Shaping a minibinder against the tRNA methyltransferase TrmO

The target is TrmO from Synergistota, a tRNA (N6-threonylcarbamoyladenosine(37)-N6)-methyltransferase, and the sequence used here may cover just one domain. The site combines proline-rich loops, a short acidic helix and neighbouring strands.

Target sequence: MNGYALYPVGFVRSPITRPVPPDDFRGIRSTIEILPEFEEALEGLEGEKHILVLFRFHLSEGFSMKVHPRGDLNRPLRGVFSTCSPDRPNQIGASLVRLSKVKGATLTVEDLDAVDGTPVIDIKPFRGIDRRSKELGTSPGERDS

Starting binder, 65 residues: GKLSEEEFRKFVEKYGPEAKELLDRAKAMFPDEDEKEIEERAKEFFRRMLKRRGIEVDVDELFKQ

Computed backbone of the complex, before any changes:
Amino acid sequence: MNGYALYPVGFVRSPITRPVPPDDFRGIRSTIEILPEFEEALEGLEGEKHILVLFRFHLSEGFSMKVHPRGDLNRPLRGVFSTCSPDRPNQIGASLVRLSKVKGATLTVEDLDAVDGTPVIDIKPFRGIDRRSKELGTSPGERDS
Amino acid sequence: GKLSEEEFRKFVEKYGPEAKELLDRAKAMFPDEDEKEIEERAKEFFRRMLKRRGIEVDVDELFKQ
């Protein structure tokens, strides 16, 4: 299988060090420590209320084509792309989070459902996504969240 | 459900150290923040965990030592 190398642009620091259900991260404050070589890429981000954080479930191994949503065996199996399960190809997670502060290479965020040490792959402003979502008549996160 | 006195004591013994560790890590990460706010966020984390397990307790007891 041909592939591309992805590399982290930063790492999560969090009081939460072990996997817990995503809802347990609600209200938890954490930081994203951007690597020095990418600090310039943060210019213009201060002032955004929300950002989309793409990260890798680095503790996840392998993947399944179908999963029980949220790991709940009482829920019927669904195709993994119809869920946010970490048991997915490439193990990429995506979280819409509150951005409370940008200082140097450190972003302070709330609601990031990633444990301490999680590698961050990309950051996007929510503004563009929100505009697109309104145009399509749908809100992010309506399914299985 | 509410726990019996013995069940609650065993619960505090099991999760008290974890609550202390989480709180200590959060304080170290946010030293300029009001410690009461840090503690309240840690308490909310444990409230959600307890609610998921059907346990109704005063989480303040996990943070008293």

All structures and binding outcomes here come from computation, with nothing measured in a laboratory. Each step makes substitutions in the best design so far, called the template. Residues belong to the binder unless identified as the target's.

1. What happens with Arg25 to Thr and Arg52 to Tyr? Arg25, in the first helix, hydrogen-bonds to the backbone of target Pro15, while Arg52, in the second, forms a salt bridge with target Asp24. Predicted affinity decreases sharply, and no reliable binding pose emerges. Threonine lacks arginine's reach and tyrosine its charge, so either could be responsible.

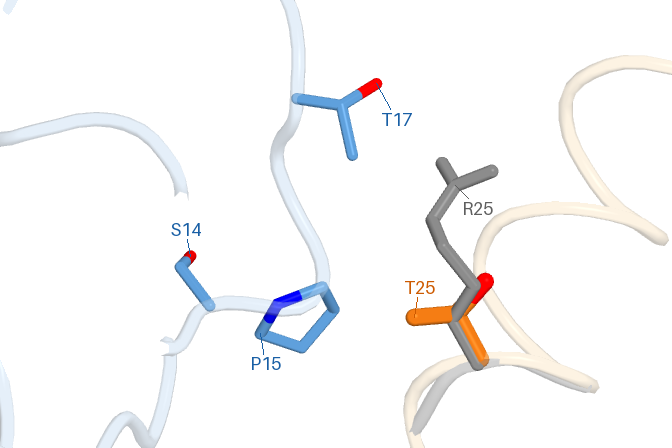
Arg25 to Thr overlaid on the template's pose, with the old side chain gray, the new one orange, and target Ser14, Pro15 and Thr17 blue. Throughout, dashed lines are the polar contacts of just the one model drawn; some don't hold up in repeat predictions, and the text doesn't count them.

2. How about Arg25 to Ser, Met29 to Trp and Phe30 to Gln? Near Arg25's backbone bond, Met29 lies along target Arg13 to Pro15, and the loop residue Phe30 covers target Arg29 to Thr31. This variant is expected to be a much weaker binder. Its placement is uncertain, perhaps because three neighbouring contacts are disturbed at once.

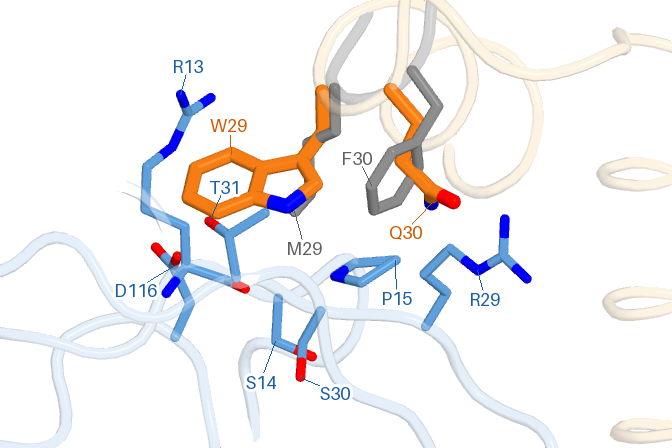
Met29 to Trp and Phe30 to Gln on the template's pose, beside target Arg13, Pro15, Arg29 and Thr31.

3. What comes of Phe8 to Glu, Lys10 to Glu and Glu35 to Pro? The first two sit in the first helix, the third begins the second, and none steadily touches the target. The modelled interface improves, making this the template. The new residues also make no steady contact, although Leu22 gains packing against target Pro15. Contacts explain little here; added negative charge may suit the arginine-rich site, or proline may steady the helix's start.

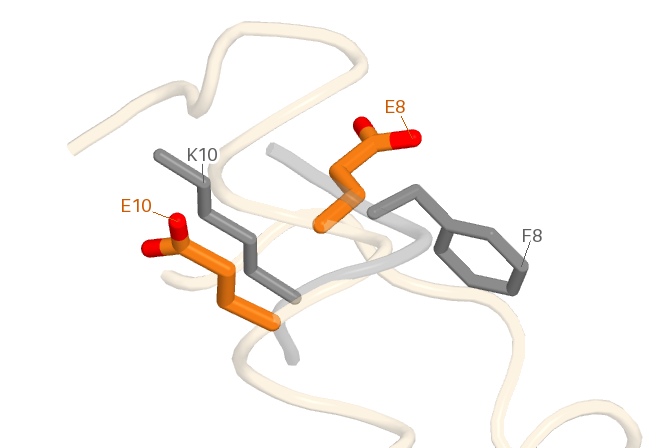
Phe8 to Glu and Lys10 to Glu, with no target residue near enough to draw.

4. Where do Gly16 to Arg, Arg48 to Lys and Met49 to Leu lead? Gly16 has no steady contact. In the second helix, Arg48 hydrogen-bonds to the backbone of target Arg26, and Met49 grazes target Asp24. The set is predicted to destabilize the complex severely, leaving no dependable pose. Lysine may not reproduce arginine's hydrogen bonding, or losing glycine may strain the fold.

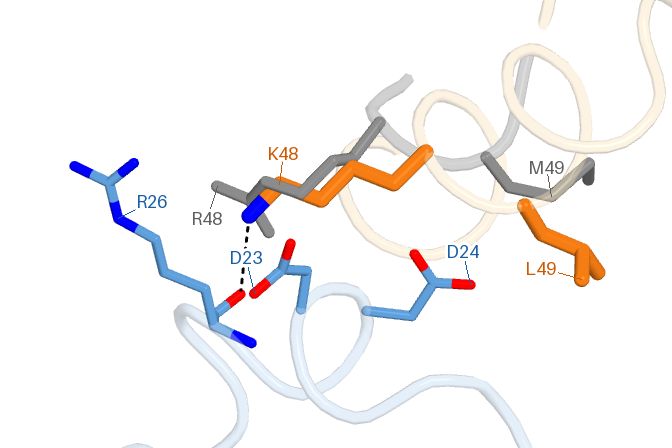
Arg48 to Lys and Met49 to Leu near target Asp23, Asp24 and Arg26.

5. What do Leu22 to Ala and Met49 to Asn do? Leu22, in the first helix, rests on target Pro15 and Ile16, whereas Met49 only brushes target Asp24. Predicted affinity decreases. Asn49 gains a hydrogen bond to that aspartate, but Ala22 scarcely reaches the proline, and the lost hydrophobic packing probably outweighs the new bond.

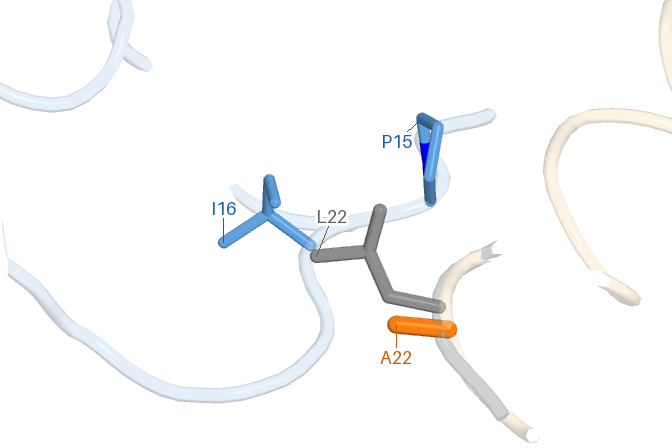
Leu22 to Ala beside target Pro15 and Ile16.

6. How does the template respond to Leu22 to Phe, Arg25 to His and Phe45 to His? Leu22 and Arg25 meet target Pro15, while Phe45, in the second helix, nestles against target Ile16, Val20, Asp24 and Ile28. The modelled interface deteriorates. Phe22 reaches target Pro15 and Ile28, but His25 loses the backbone bond and His45 keeps only target Ile28. Histidine is plausibly a poor match for this largely hydrophobic patch.

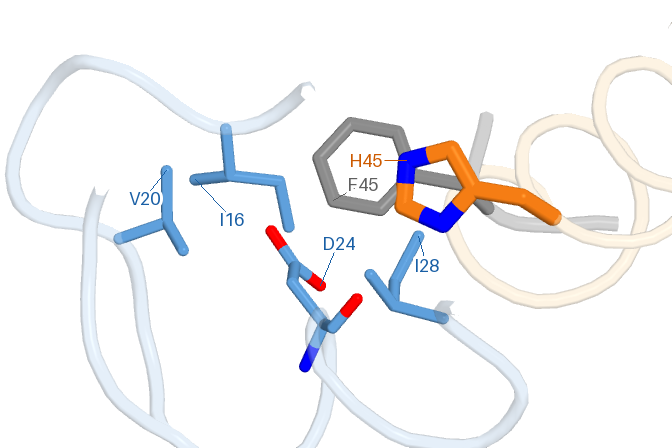
Phe45 to His among target Ile16, Val20, Asp24 and Ile28.

7. What about Glu18 to Tyr, Phe45 to Met and Arg48 to Trp? Glu18 pairs with target Arg18, Phe45 covers the hydrophobic patch, and Arg48 holds the backbone of target Arg26. A far weaker binder is expected, with no trustworthy pose. Losing a salt bridge, a flat packing ring and arginine's hydrogen bonding could each contribute.

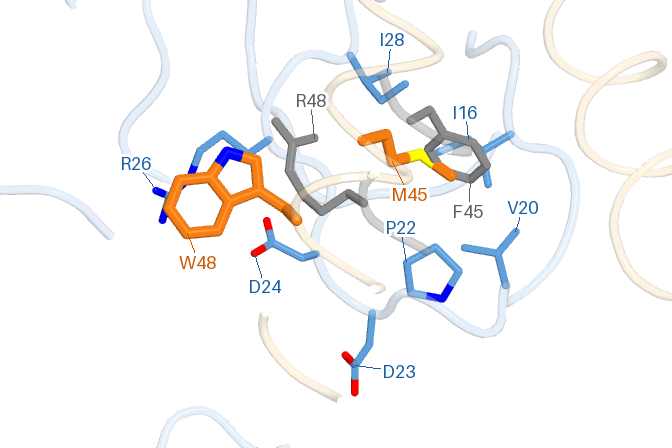
Phe45 to Met and Arg48 to Trp near target Ile16, Val20, Asp24, Arg26 and Ile28.

8. What follows from Leu22 to Tyr, Arg41 to Trp and Met49 to Arg? Leu22 contacts target Pro15 and Ile16, Arg41 lies against target Arg29 despite their like charges, and Met49 skims target Asp24. Predicted affinity falls steeply, and the binder cannot be placed reliably. Any relief from charge repulsion may be overwhelmed by three bulkier side chains.

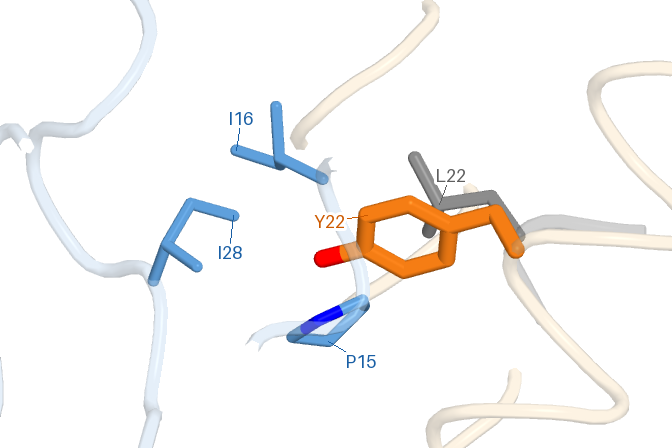
Leu22 to Tyr with target Pro15, Ile16 and Ile28.

9. How do Arg25 to Met, Glu33 to Asp and Phe45 to His fare? Arg25 bonds to the target backbone, the loop residue Glu33 forms a salt bridge with target Arg29, and Phe45 sits on the hydrophobic patch. The modelled interface deteriorates greatly, with no clear pose remaining. Methionine cannot donate arginine's hydrogen bond, aspartate is shorter and histidine more polar, so several contacts may suffer.

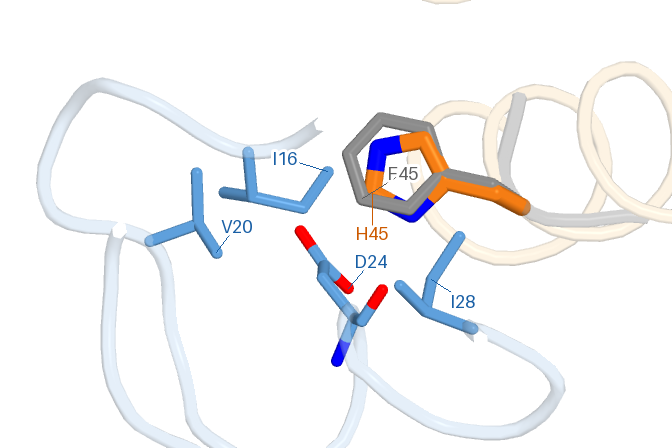
Phe45 to His facing target Ile16, Val20, Asp24 and Ile28.

10. What is the effect of Leu22 to Glu, Phe30 to Leu and Met49 to Tyr? Leu22 meets target Pro15 and Ile16, Phe30 spans the strand around target Ser30, and Met49 lightly touches target Asp24. These substitutions are predicted to destabilize the complex heavily. No convincing pose is available to explain why, though putting a charge against nonpolar residues is a likely cost.

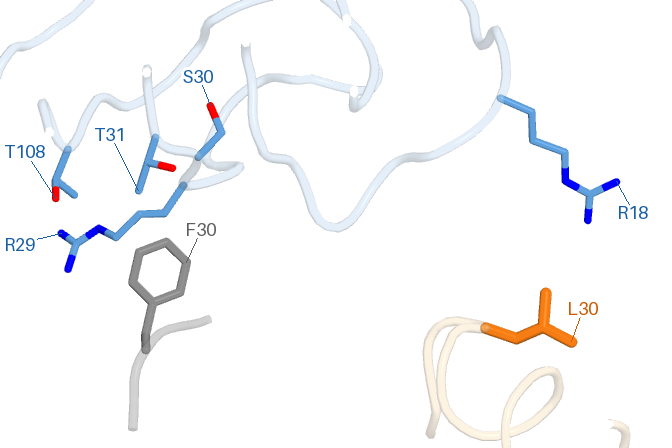
Phe30 to Leu on the template's pose, near target Arg29, Ser30, Thr31 and Thr108.

11. What does pairing Ala42 to Ile with Met49 to Asn bring? Ala42, in the second helix, has no steady target contact, and Met49 just reaches target Asp24. Predicted affinity is essentially unchanged, so the step 3 template stays. Asn49 again hydrogen-bonds to the aspartate and Ile42 grazes target Ile28, apparently too little to matter.

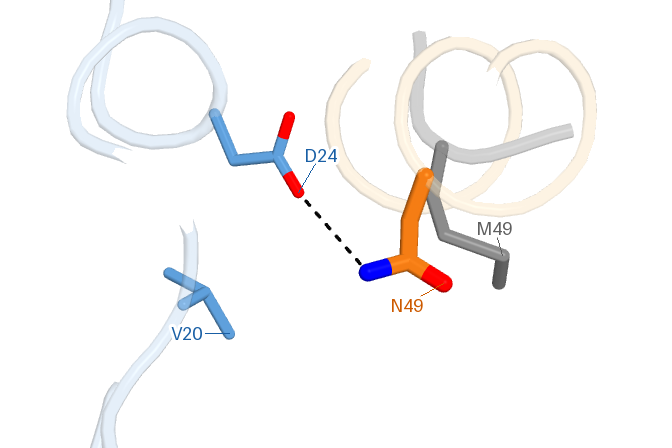
Met49 to Asn beside target Val20 and Asp24.

12. What if Leu22 to Ala, Ala42 to Ile and Met49 to Asn come together? Of the old residues, only Leu22 makes substantial contact, with target Pro15 and Ile16. This design is expected to be a stronger binder and becomes the template. Ile42 now packs against target Pro15, which Ala22 hardly touches, while Asn49 bonds to target Asp24 and Arg48 gains a bond to that residue's backbone. Steps 5 and 11 each lack just one of these substitutions, so Ala22 and Ile42 seem to cooperate: shrinking one side chain may let the other take over the packing.

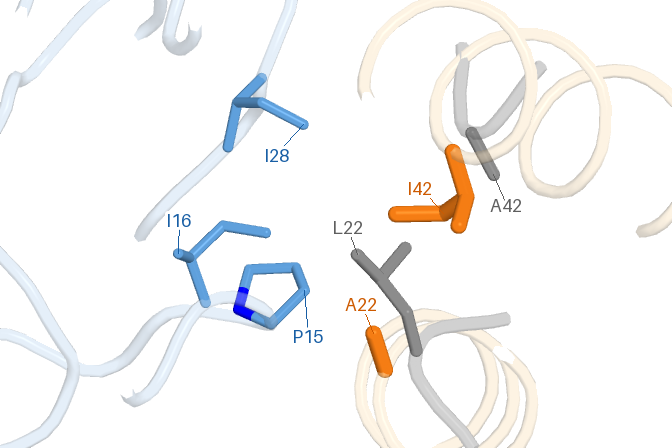
Leu22 to Ala and Ala42 to Ile around target Pro15, Ile16 and Ile28.

13. How do Ala26 to Val and Met29 to Phe play out? Both first-helix residues lie against target Pro15, and Met29 also contacts target Arg13, Ser14 and Ser30. Predicted affinity decreases drastically, and the pose is unresolved. The fit around the proline may be too close for a branched valine or a rigid ring.

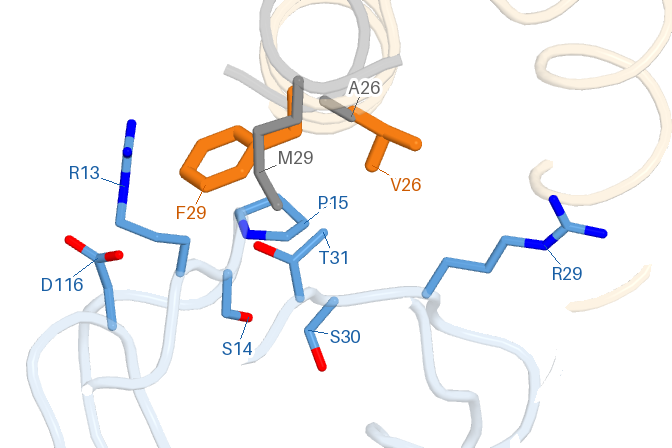
Met29 to Phe and Ala26 to Val near target Arg13, Ser14, Pro15 and Ser30.

14. What results from Ile38 to Thr and Arg53 to Gln? Both are second-helix positions without a lasting target contact. The pair is predicted to stabilize the complex and is carried into the template. Neither new residue steadily touches the target, but Arg41 gains a salt bridge with target Glu110, a backbone bond to target Gly27 and packing against target Arg29. The benefit looks indirect, perhaps through a small helix adjustment or reduced positive charge.

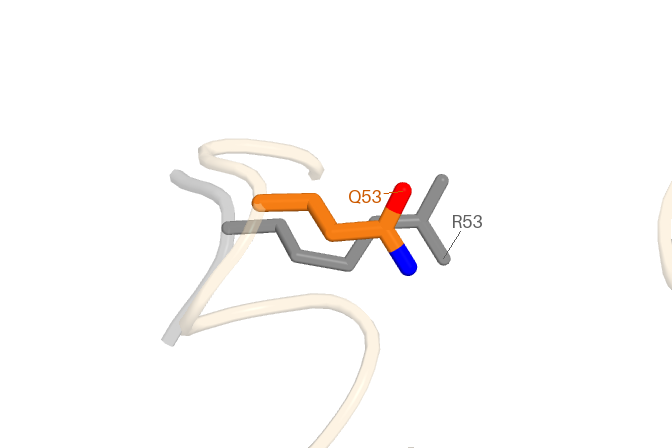
Arg53 to Gln, with no target residue close enough to show.

15. What happens with Ala22 to Tyr, Phe30 to Asn and Asn49 to Leu? Ala22 skims target Pro15, Phe30 covers the target strand, and Asn49 now hydrogen-bonds to target Arg18 and Asp24. The modelled interface deteriorates markedly. Tyr22 packs along target Pro15 to Thr17 and hydrogen-bonds to the threonine, but Asn30 retains only target Arg29 and Leu49 loses both bonds. The new contacts seem unable to repay those losses.

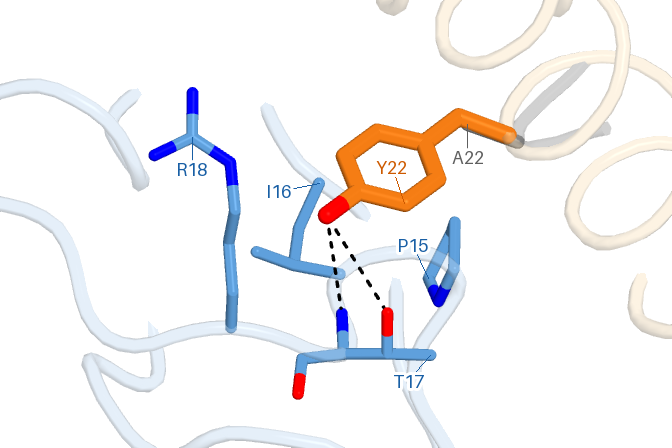
Ala22 to Tyr alongside target Pro15, Ile16, Thr17 and Arg18.

16. How about Phe45 to Leu and Arg48 to Gln? Phe45 occupies the hydrophobic patch, and Arg48 bonds to the backbones of target Asp24 and Arg26. The variant is expected to bind much more weakly. The pose shifts: Leu45 meets target Phe25, Gly27 and Ile28, Gln48 has no steady partner, and Arg41 loses its bridge to target Glu110. The original pair probably helps hold the second helix in position.

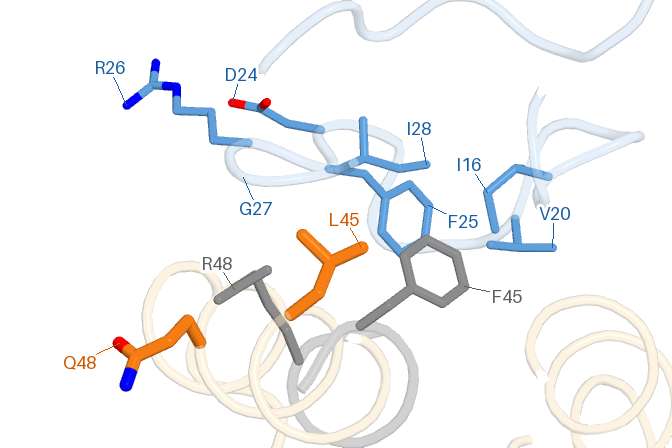
Phe45 to Leu and Arg48 to Gln with target Ile16, Val20 and Asp24 through Ile28.

17. Where do Phe30 to Trp and Ile42 to Leu take the design? Phe30 lies across target Arg29 to Thr31, and Ile42 presses on target Pro15. There is a large decrease in predicted affinity. Trp30 keeps the strand contacts and adds target Thr108, but Leu42 makes only glancing contacts, and Glu33 and Arg41 stop packing against target Arg29. Exact shape seems to matter beyond hydrophobicity at one or both positions.

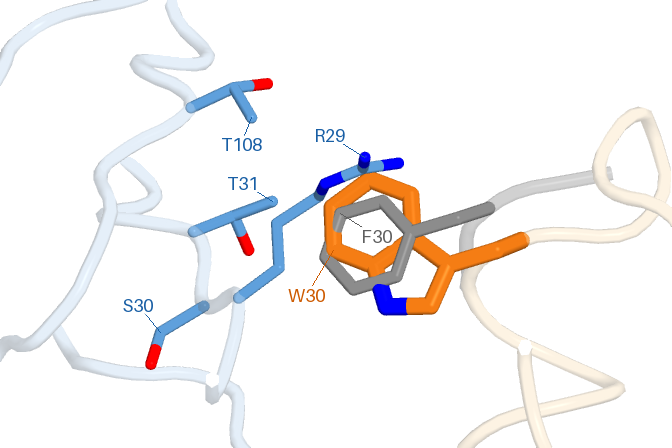
Phe30 to Trp against target Arg29, Ser30, Thr31 and Thr108.

18. What do Phe30 to Asp and Arg52 to Val change? Phe30 rests on the target strand, while Arg52 touches target Pro21 and pairs with target Asp24. They are predicted to destabilize the complex greatly. Asp30 forms a salt bridge with target Arg29 but gives up the strand packing, and Val52 contacts only target Pro22. One new charge pair probably cannot replace both the ring and the old bridge.

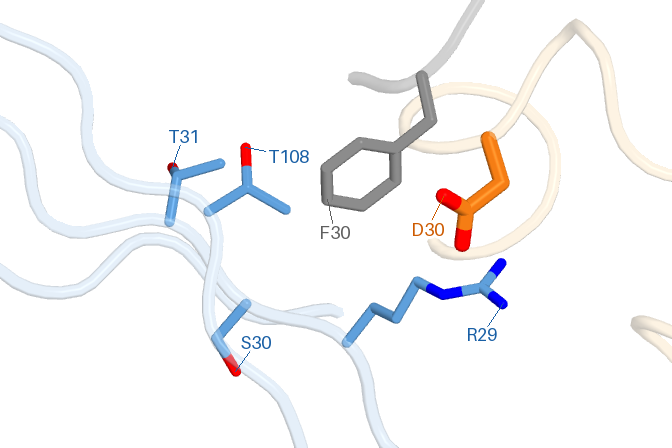
Phe30 to Asp beside target Arg29, Ser30, Thr31 and Thr108.

The best design overall is the template from step 14, which also carries the substitutions of steps 3 and 12. It is expected to be a far stronger binder than the start, though its interface is predicted with only moderate confidence.

Final sequence: GKLSEEEEREFVEKYGPEAKEALDRAKAMFPDEDPKETEERIKEFFRRNLKRQGIEVDVDELFKQ

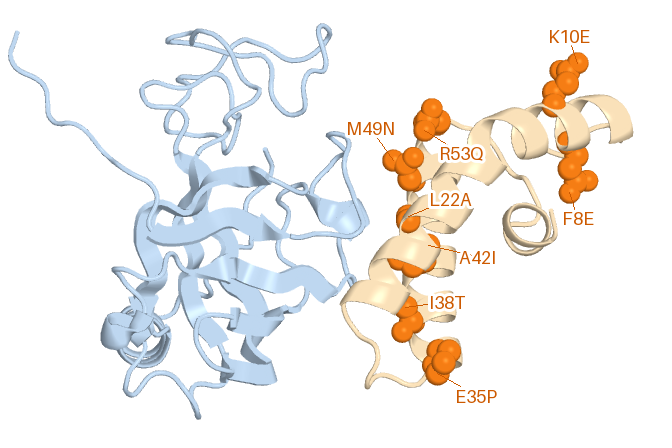
The whole final complex, with the target pale blue, the binder pale orange and side chains that differ from the start as orange spheres.

For this target, the predictions favor closely fitted nonpolar contacts. Phenylalanine at position 45 covers target Ile16, Val20 and Ile28, and another at position 30 lies along target Arg29 to Thr31. Small Ala26, flexible Met29 and branched Ile42 surround target Pro15, with Ile42 paying off alongside alanine at position 22.

Around that packing, they favor polar side chains with enough reach. Arg25, Arg41 and Arg48 hydrogen-bond to the target backbone, and Asn49 links target Arg18 and Asp24. Glu18, Glu33, Arg41 and Arg52 form salt bridges with target Arg18, Arg29, Glu110 and Asp24, respectively. A more negative charge outside the contact surface may also help.

The predictions argue against replacing either phenylalanine or the contacting arginines, and against adding bulk at positions 22, 26 and 29, even when new contacts appear. Because the substitutions come in groups, these cautions are best supported at positions 25, 30, 45 and 48, where several different replacements all accompany lower predicted affinity.